Interviewer: The target is 3-isopropylmalate dehydratase from Bacillaceae: MNKLDILKGRVIWIFDEEHFDIDRVVGIENIKETNVENLVKVCMKEYESDFVEKIQKGDWIIGGRNFGYGHPHKPPMLVLRHLGLAGIIAESFSPGFYRGQVADGVPLIKCEGILKKVKRFDSLTVNWNESYILNESTKEKINYAPLPASDRNIIELGGHIEYLKKRFASGQKVEN

The starting minibinder is: MSIDEIIELSIIILAILHLQVREIYHELYDYFDDDDEEGNKILDDLLEIEDKIFQIILKLDKIQERRRKQ

Predicted complex (target, then binder):
């Protein structure tokens, strides 16, 4: 169970454009790659060649409006989560991206006004119970609409598949 | 069947159905273009169905846990 009480982390990158297609994180030619070690080699290369060396566990990506537009593939979030990404905070999410990432256990926060309140490498405190983000670098607090309780629960369980794997893997009986 | 056996069978059937909905989603996903508004709504609806099936599984698991404590 992944506790979502207080999370601390930095802003590692800001995608401020509307309708950002997250497939660009690995490039269109790599959207069918399933080997995470190969994905690390191409992650964010079109944006910053040493991005992989800078990302730290707990870091956040900040997005604009309708983040995750199109038919986002799994490789971008697979590699970002492998590198330790905490989740994404955005002005808004495309519905399919939002539902799919929650089902995979990825923290997502819709926070109107976030783009005007953060810069790269700012330190953030995310309070899930009170639904605010404190920018520790600027001392500004930003409130956001809380996630539905059911969505928060799915994220804390690690997502649909992770829950089901645990549900059916446990309790193997010894045969008489 | 006892009620406990009915609950367990229901969870198994729903887990299979959940996986089938995910498979349908992936089959249609590559068929629709990114700007196909009707296609995108169908895909979104499939994800909502998937979520509802999962929520029922969770509720049935909770009922089963309460029965085990008695």
């Amino acid at each position: 169970m992944n506790k979502l009480d207080i999370l601390k982390g930095r802003v590692i990158w800001i995608f401020d454009e509307e309708h950002f297609d997250i497939d660009r994180v690995v490039g269109i030619e790599n959207i069918k790659e399933t080997n995470v070690e190969n994905l690390v080699k191409v992650c964010m290369k079109e944006y910053e060649s040493d991005f992989v060396e800078k990302i730290q566990k707990g870091d956040w990506i900040i997005g604009g409006r309708n983040f995750g537009y199109g038919h986002p593939h799994k490789p971008p979030m697979l590699v970002l989560r492998h590198l330790g990404l905490a989740g994404i905070i955005a002005e808004s999410f495309s519905p399919g991206f939002y539902r799919g990432q929650v089902a995979d256990g990825v923290p997502l926060i819709k926070c109107e006004g976030i783009l005007k309140k953060v810069k790269r490498f700012d330190s953030l405190t995310v309070n899930w119970n009170e639904s605010y983000i404190l920018n520790e670098s600027t001392k500004e607090k930003i409130n956001y609409a809380p996630l539905p309780a059911s969505d928060r629960n799915i994220i804390e369980l690690g997502g649909h598949i992770e829950y089901l794997k645990k549900r059916f893997a446990s309790g193997q009986k010894v045969e008489n | 069947m006892s009620i406990d056996e009915i609950i367990e069978l229901s969870i198994i059937i729903l887990a299979i159905l959940h996986l089938q909905v995910r498979e349908i989603y992936h089959e249609l996903y590559d068929y629709f273009d990114d700007d196909d508004e009707e296609g995108n709504k169908i895909l979104d609806d499939l994800l909502e169905i998937e979520d509802k099936i999962f929520q029922i599984i969770l509720k049935l698991d909770k009922i089963q846990e309460r029965r085990r404590k008695q």

Designer: All structures and effects on binding here are computed predictions, not measurements.

Interviewer: Would ordering R22W/L43Y/F54Y give me a better binder?

Designer: No, a far worse one is predicted. In the parent, binder R22 forms a salt bridge with target D104, L43 grazes target H71, and F54 nestles among target I154, L157, H160 and Y163. Losing the charge or burying a hydroxyl could hurt, but the mutant cannot be placed reliably.

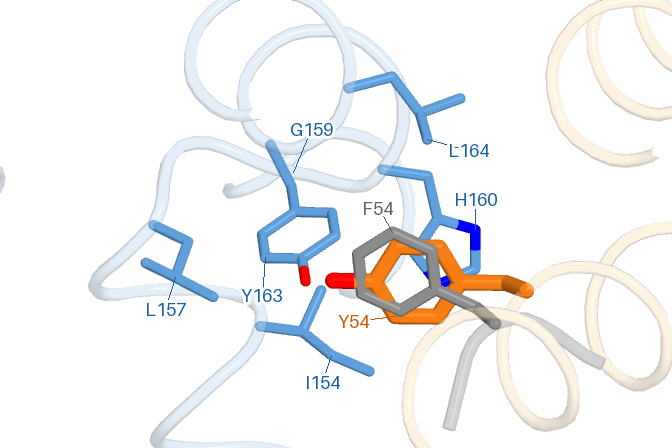
F54Y, with the old side chain gray, the new one orange, and target residues including I154, H160 and Y163 blue. Each close-up shows one of several predicted models, with close polar atoms joined by dashes; the discussion ignores those that don't recur across predictions.

Interviewer: What is the expected effect of I11K/D51N/L58E?

Designer: It is expected to diminish binding greatly. It removes the charge pairing binder D51 with target R99, and puts a charge where binder L58 lies against target L157 and Y163. Position 11 is only marginally involved. With no dependable complex, the cause stays open.

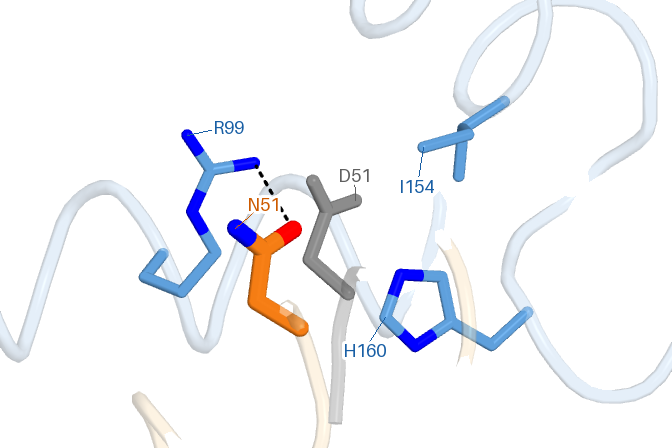
D51N beside target R99, I154 and H160.

Interviewer: Would F32E/L43A/D61E bind any differently from the parent?

Designer: No, essentially no differently, as modelled. Binder E32 keeps a backbone hydrogen bond to target H71, and E61 still bonds to target Y163 and R167. A43 gives up only a faint contact. The starting design remains the parent.

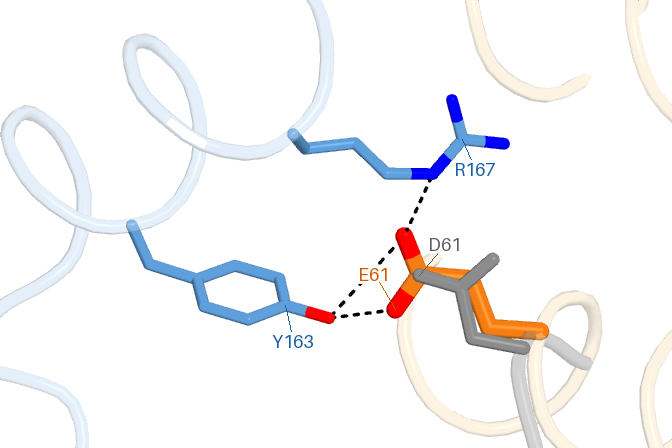
D61E beside target Y163 and R167.

Interviewer: Is binding better after D51E, or not?

Designer: It is predicted to be worse. The longer side chain trades its salt bridge with target R99 for a hydrogen bond to target H160. The charge is unchanged, so reach seems to matter.

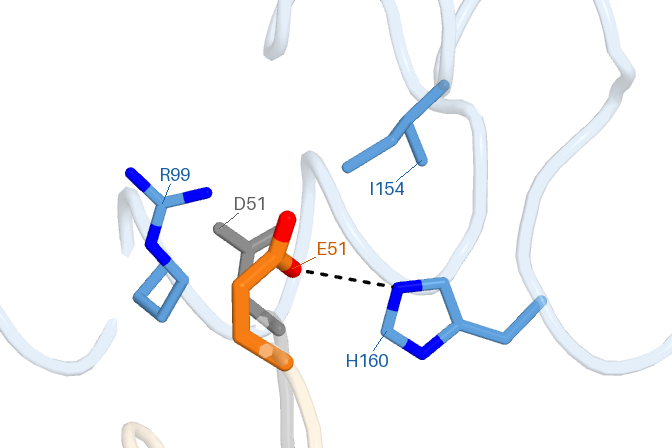
D51E beside target R99, I154 and H160.

Interviewer: Would I get a better binder with I24L/D34N/L47Q?

Designer: Yes, a better one is predicted, and it becomes the parent. In the binder's loop, N34 removes a negative charge near target D21 while still bonding to the backbone of target H71. On helix 2, Q47 stays against target G96 and R99 and adds a hydrogen bond to the G96 backbone. L24 has no steady target contact. Less repulsion and the added bond may both help, but no change is isolated.

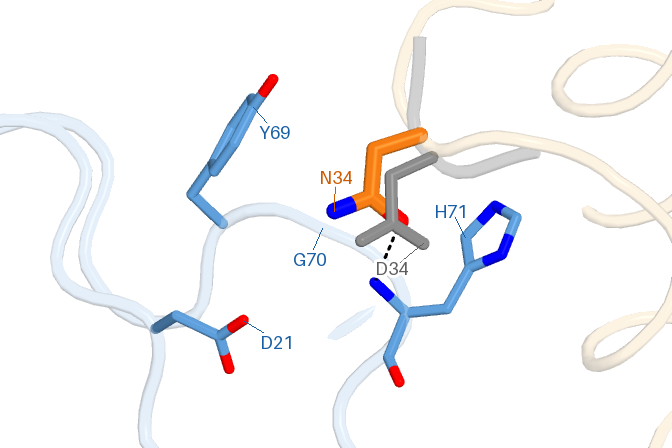
D34N beside target D21, G70 and H71.

Interviewer: What should Y29V do to binding?

Designer: It is expected to enhance binding, and is carried forward. At the end of binder helix 1, valine keeps the backbone hydrogen bond and close contact with target H71 but drops tyrosine's contact with target H73. A smaller residue may fit this loop more easily, though the contacts alone don't explain the gain.

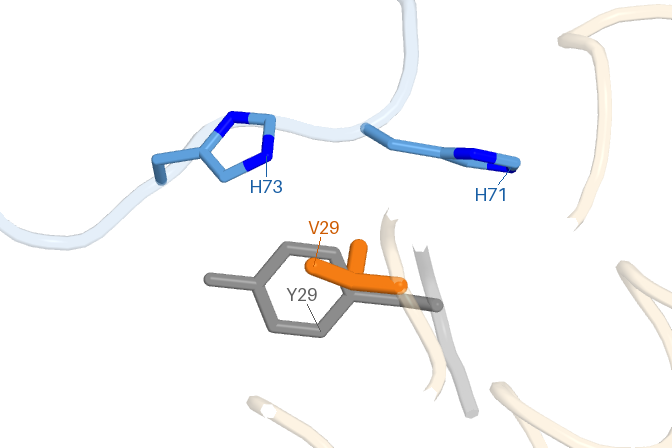
Y29V beside target H71 and H73.

Interviewer: Would A15S/F54L/R68F leave it binding any differently?

Designer: Yes, far more weakly, by prediction. In the parent, binder A15 rests on target F168, F54 fits against target I154, H160 and Y163, and R68 skims target N176. Losing the aromatic ring or adding polarity beside F168 could spoil the fit, but there is no trustworthy arrangement to inspect.

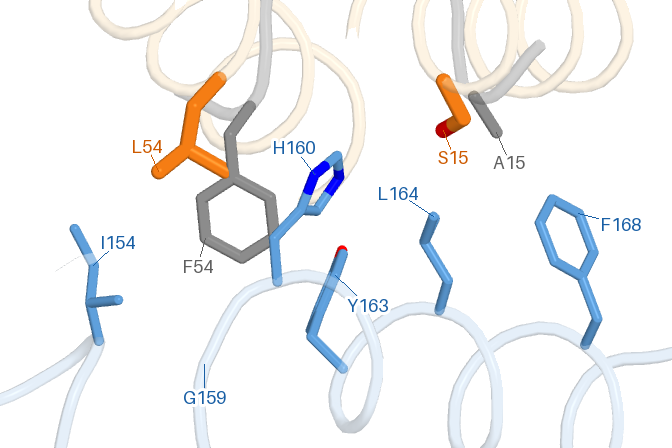
F54L and A15S with target I154, H160, Y163 and F168.

Interviewer: Does I12R/A15D/D30E improve binding, or not?

Designer: No, predicted binding is worse. Binder positions 12 and 15 both lose their nonpolar contact with target F168. D15 pairs with target R167, while binder E8 loses that pairing. E30 touches target K32 without the former salt bridge or the bond to target H73. Uncovering F168 is one plausible cost.

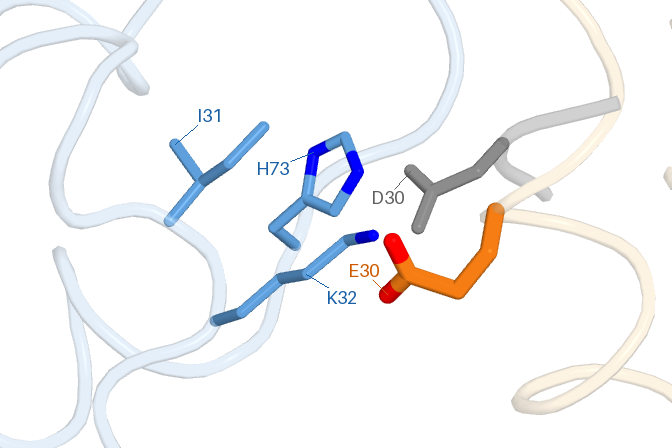
D30E beside target I31, K32 and H73.

Interviewer: Would ordering A15S/R22E/F54Y get me a better binder?

Designer: No, a much worse one is expected, with no reliable placement. R22E puts an acid where the binder faces target D104, which could repel it. A15S and F54Y add hydroxyls at largely nonpolar contacts, so any of them could contribute.

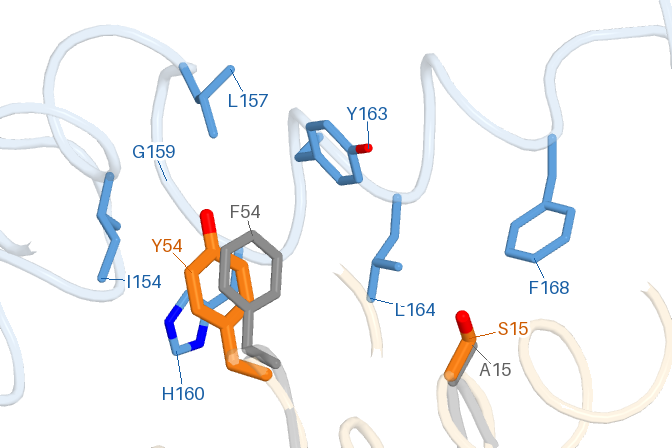
F54Y and A15S laid onto the earlier design's pose, with target I154, H160, Y163 and F168.

Interviewer: Briefly, what effect is expected from D30G?

Designer: Essentially none is expected, so the parent stays. Glycine gives up the salt bridge with target K32 and the hydrogen bond to target H73. These loop contacts may be worth little, or shifts nearby, such as binder Y25 bonding to target H71, may compensate.

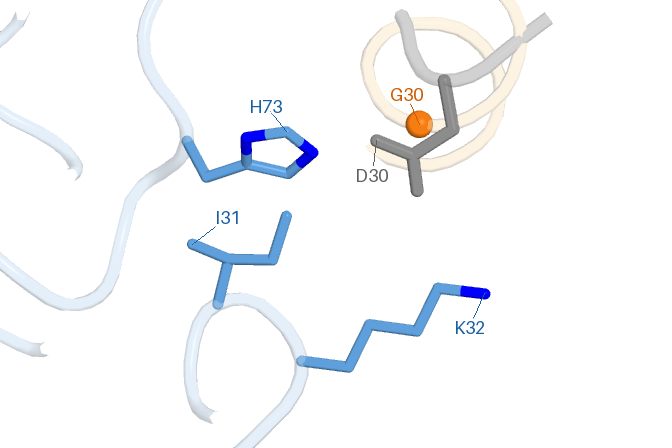
D30G beside target I31, K32 and H73.

Interviewer: Would H18K/F32Q/D51T hold the target any differently?

Designer: Yes, much more weakly, as computed. Binder K18 still touches target H160 but loses the hydrogen bond to it and the contact with target L164. Q32 lets go of target H71, and T51 cannot form the salt bridge with target R99. These losses may add up.

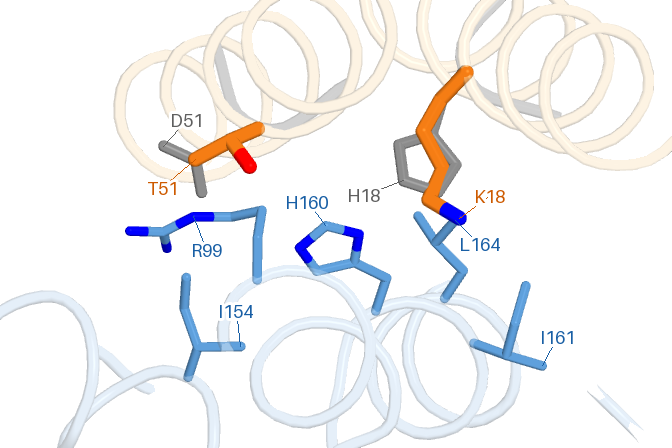
H18K and D51T with target R99, H160 and L164.

Interviewer: Is binding better with E50D?

Designer: No, it is modelled as worse. Binder D50 still hydrogen-bonds to target H160 but no longer lies against it. Aspartate is one carbon shorter, which may leave a looser fit.

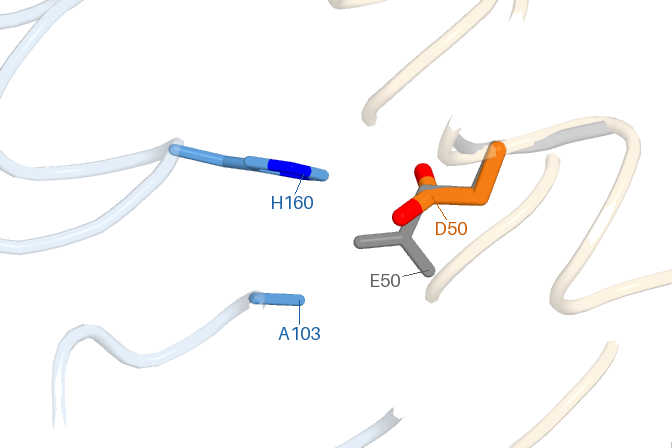
E50D beside target A103 and H160.

Interviewer: Would H18Y/N40T/R68D give me a better binder than the parent?

Designer: No, an equivalent one is predicted, and it isn't kept. Binder Y18 reproduces histidine's hydrogen bond to target H160 and its contact with target L164. T40 still bonds to target H71, and D68 makes no lasting contact. Binder E50 loses its hold on H160 here, so that contact may not be essential in every setting.

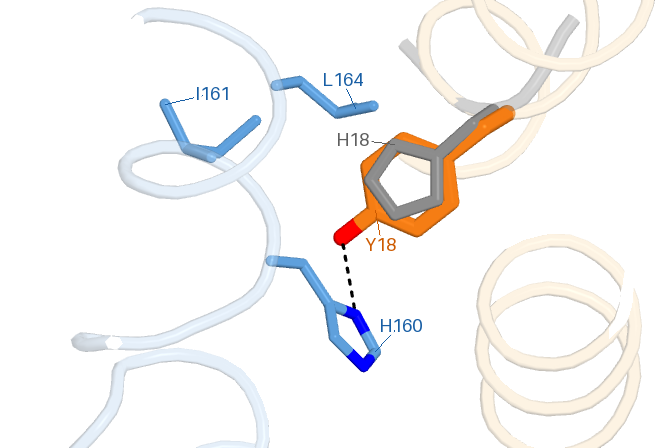
H18Y beside target H160, I161 and L164.

Interviewer: What is R22H expected to do?

Designer: It is expected to diminish binding. Histidine loses the salt bridge with target D104 and the contact with target I161, and binder E50 disengages from target H160. Arginine's length and charge apparently outweigh the cost of sitting near the target's positive K74.

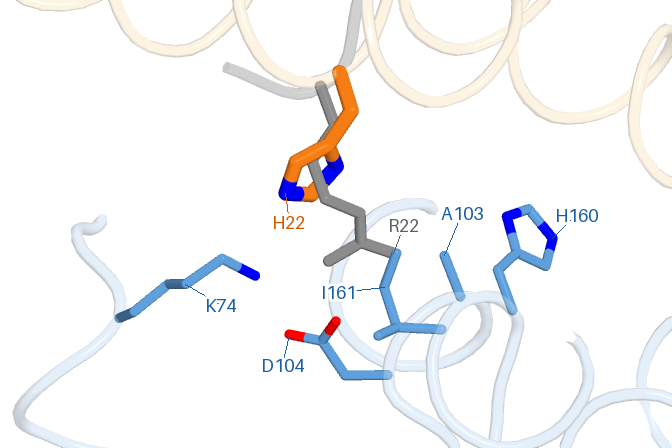
R22H beside target K74, D104 and I161.

Interviewer: Would R68D alone make any difference?

Designer: No, predicted binding is essentially unchanged, and the parent stays. Binder R68, near the end of helix 2, only brushes target N176, which probably explains why reversing its charge matters so little.

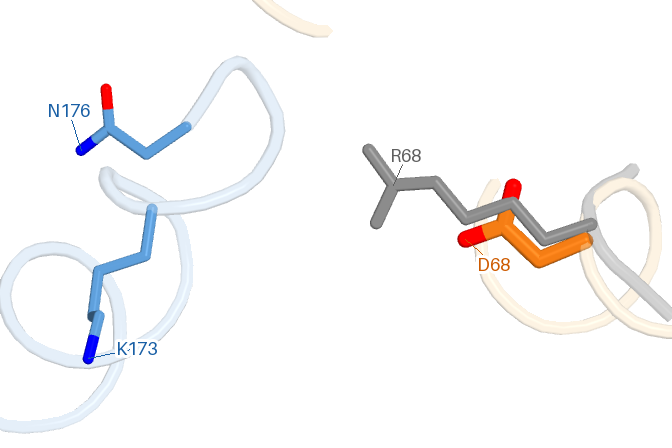
R68D with target K173 and N176.

Interviewer: Is binding better after H18F, or not?

Designer: It is predicted to be worse. Phenylalanine lies against target H160, I161 and L164 but cannot hydrogen-bond to H160. Taken with the lysine and tyrosine mutants, this suggests that binder position 18 needs a ring with a polar group.

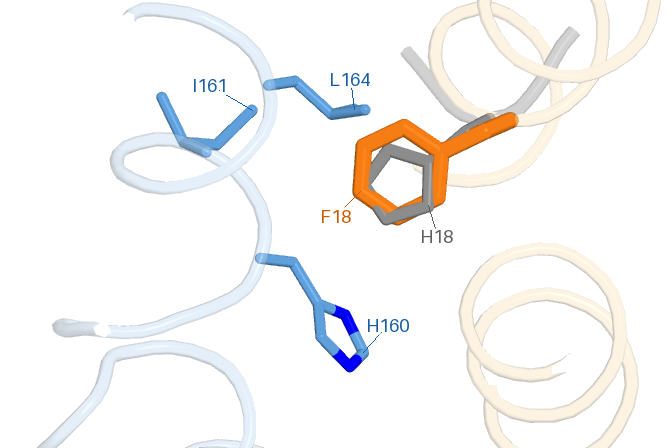
H18F beside target H160, I161 and L164.

Interviewer: Which design comes out best overall?

Designer: The one carrying I24L/Y29V/D34N/L47Q, which has a confidently modelled interface and is predicted to bind far better than the start: MSIDEIIELSIIILAILHLQVRELYHELVDYFDNDDEEGNKILDDLQEIEDKIFQIILKLDKIQERRRKQ

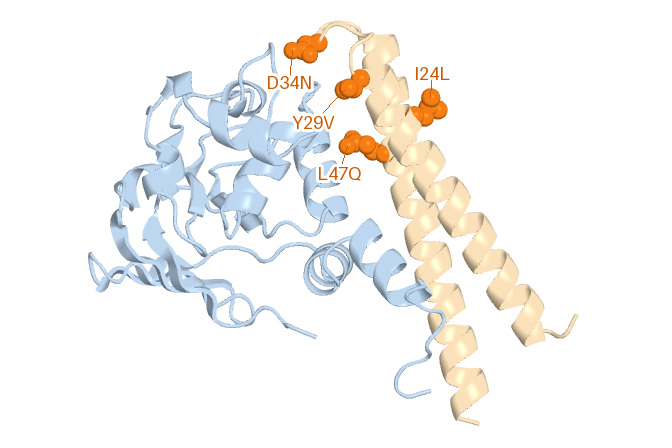
The whole final complex, with the target pale blue, the binder pale orange, and side chains that differ from the start as orange spheres.

Interviewer: What does this target want from a binder?

Designer: The predictions favor arginine at binder position 22 for target D104, aspartate at 51 for target R99, and both glutamate at 50 and a hydrogen-bonding ring at 18 for target H160. Single changes support each of these.

Combined changes suggest keeping the binder's F54 and L58 against the target helices around Y163, its nonpolar I12 and A15 against target F168, and an acid at 61 for target R167. Near the target's H71 loop, valine is favored over tyrosine at binder position 29. Neutral N34 near target D21 and Q47 at target G96 are favored as part of a group with L24.

The predictions argue against charges on the nonpolar contacts, altered acid lengths at 50 and 51, and losing the hydrogen bond at 18. Binder positions 30 and 68 appear more forgiving.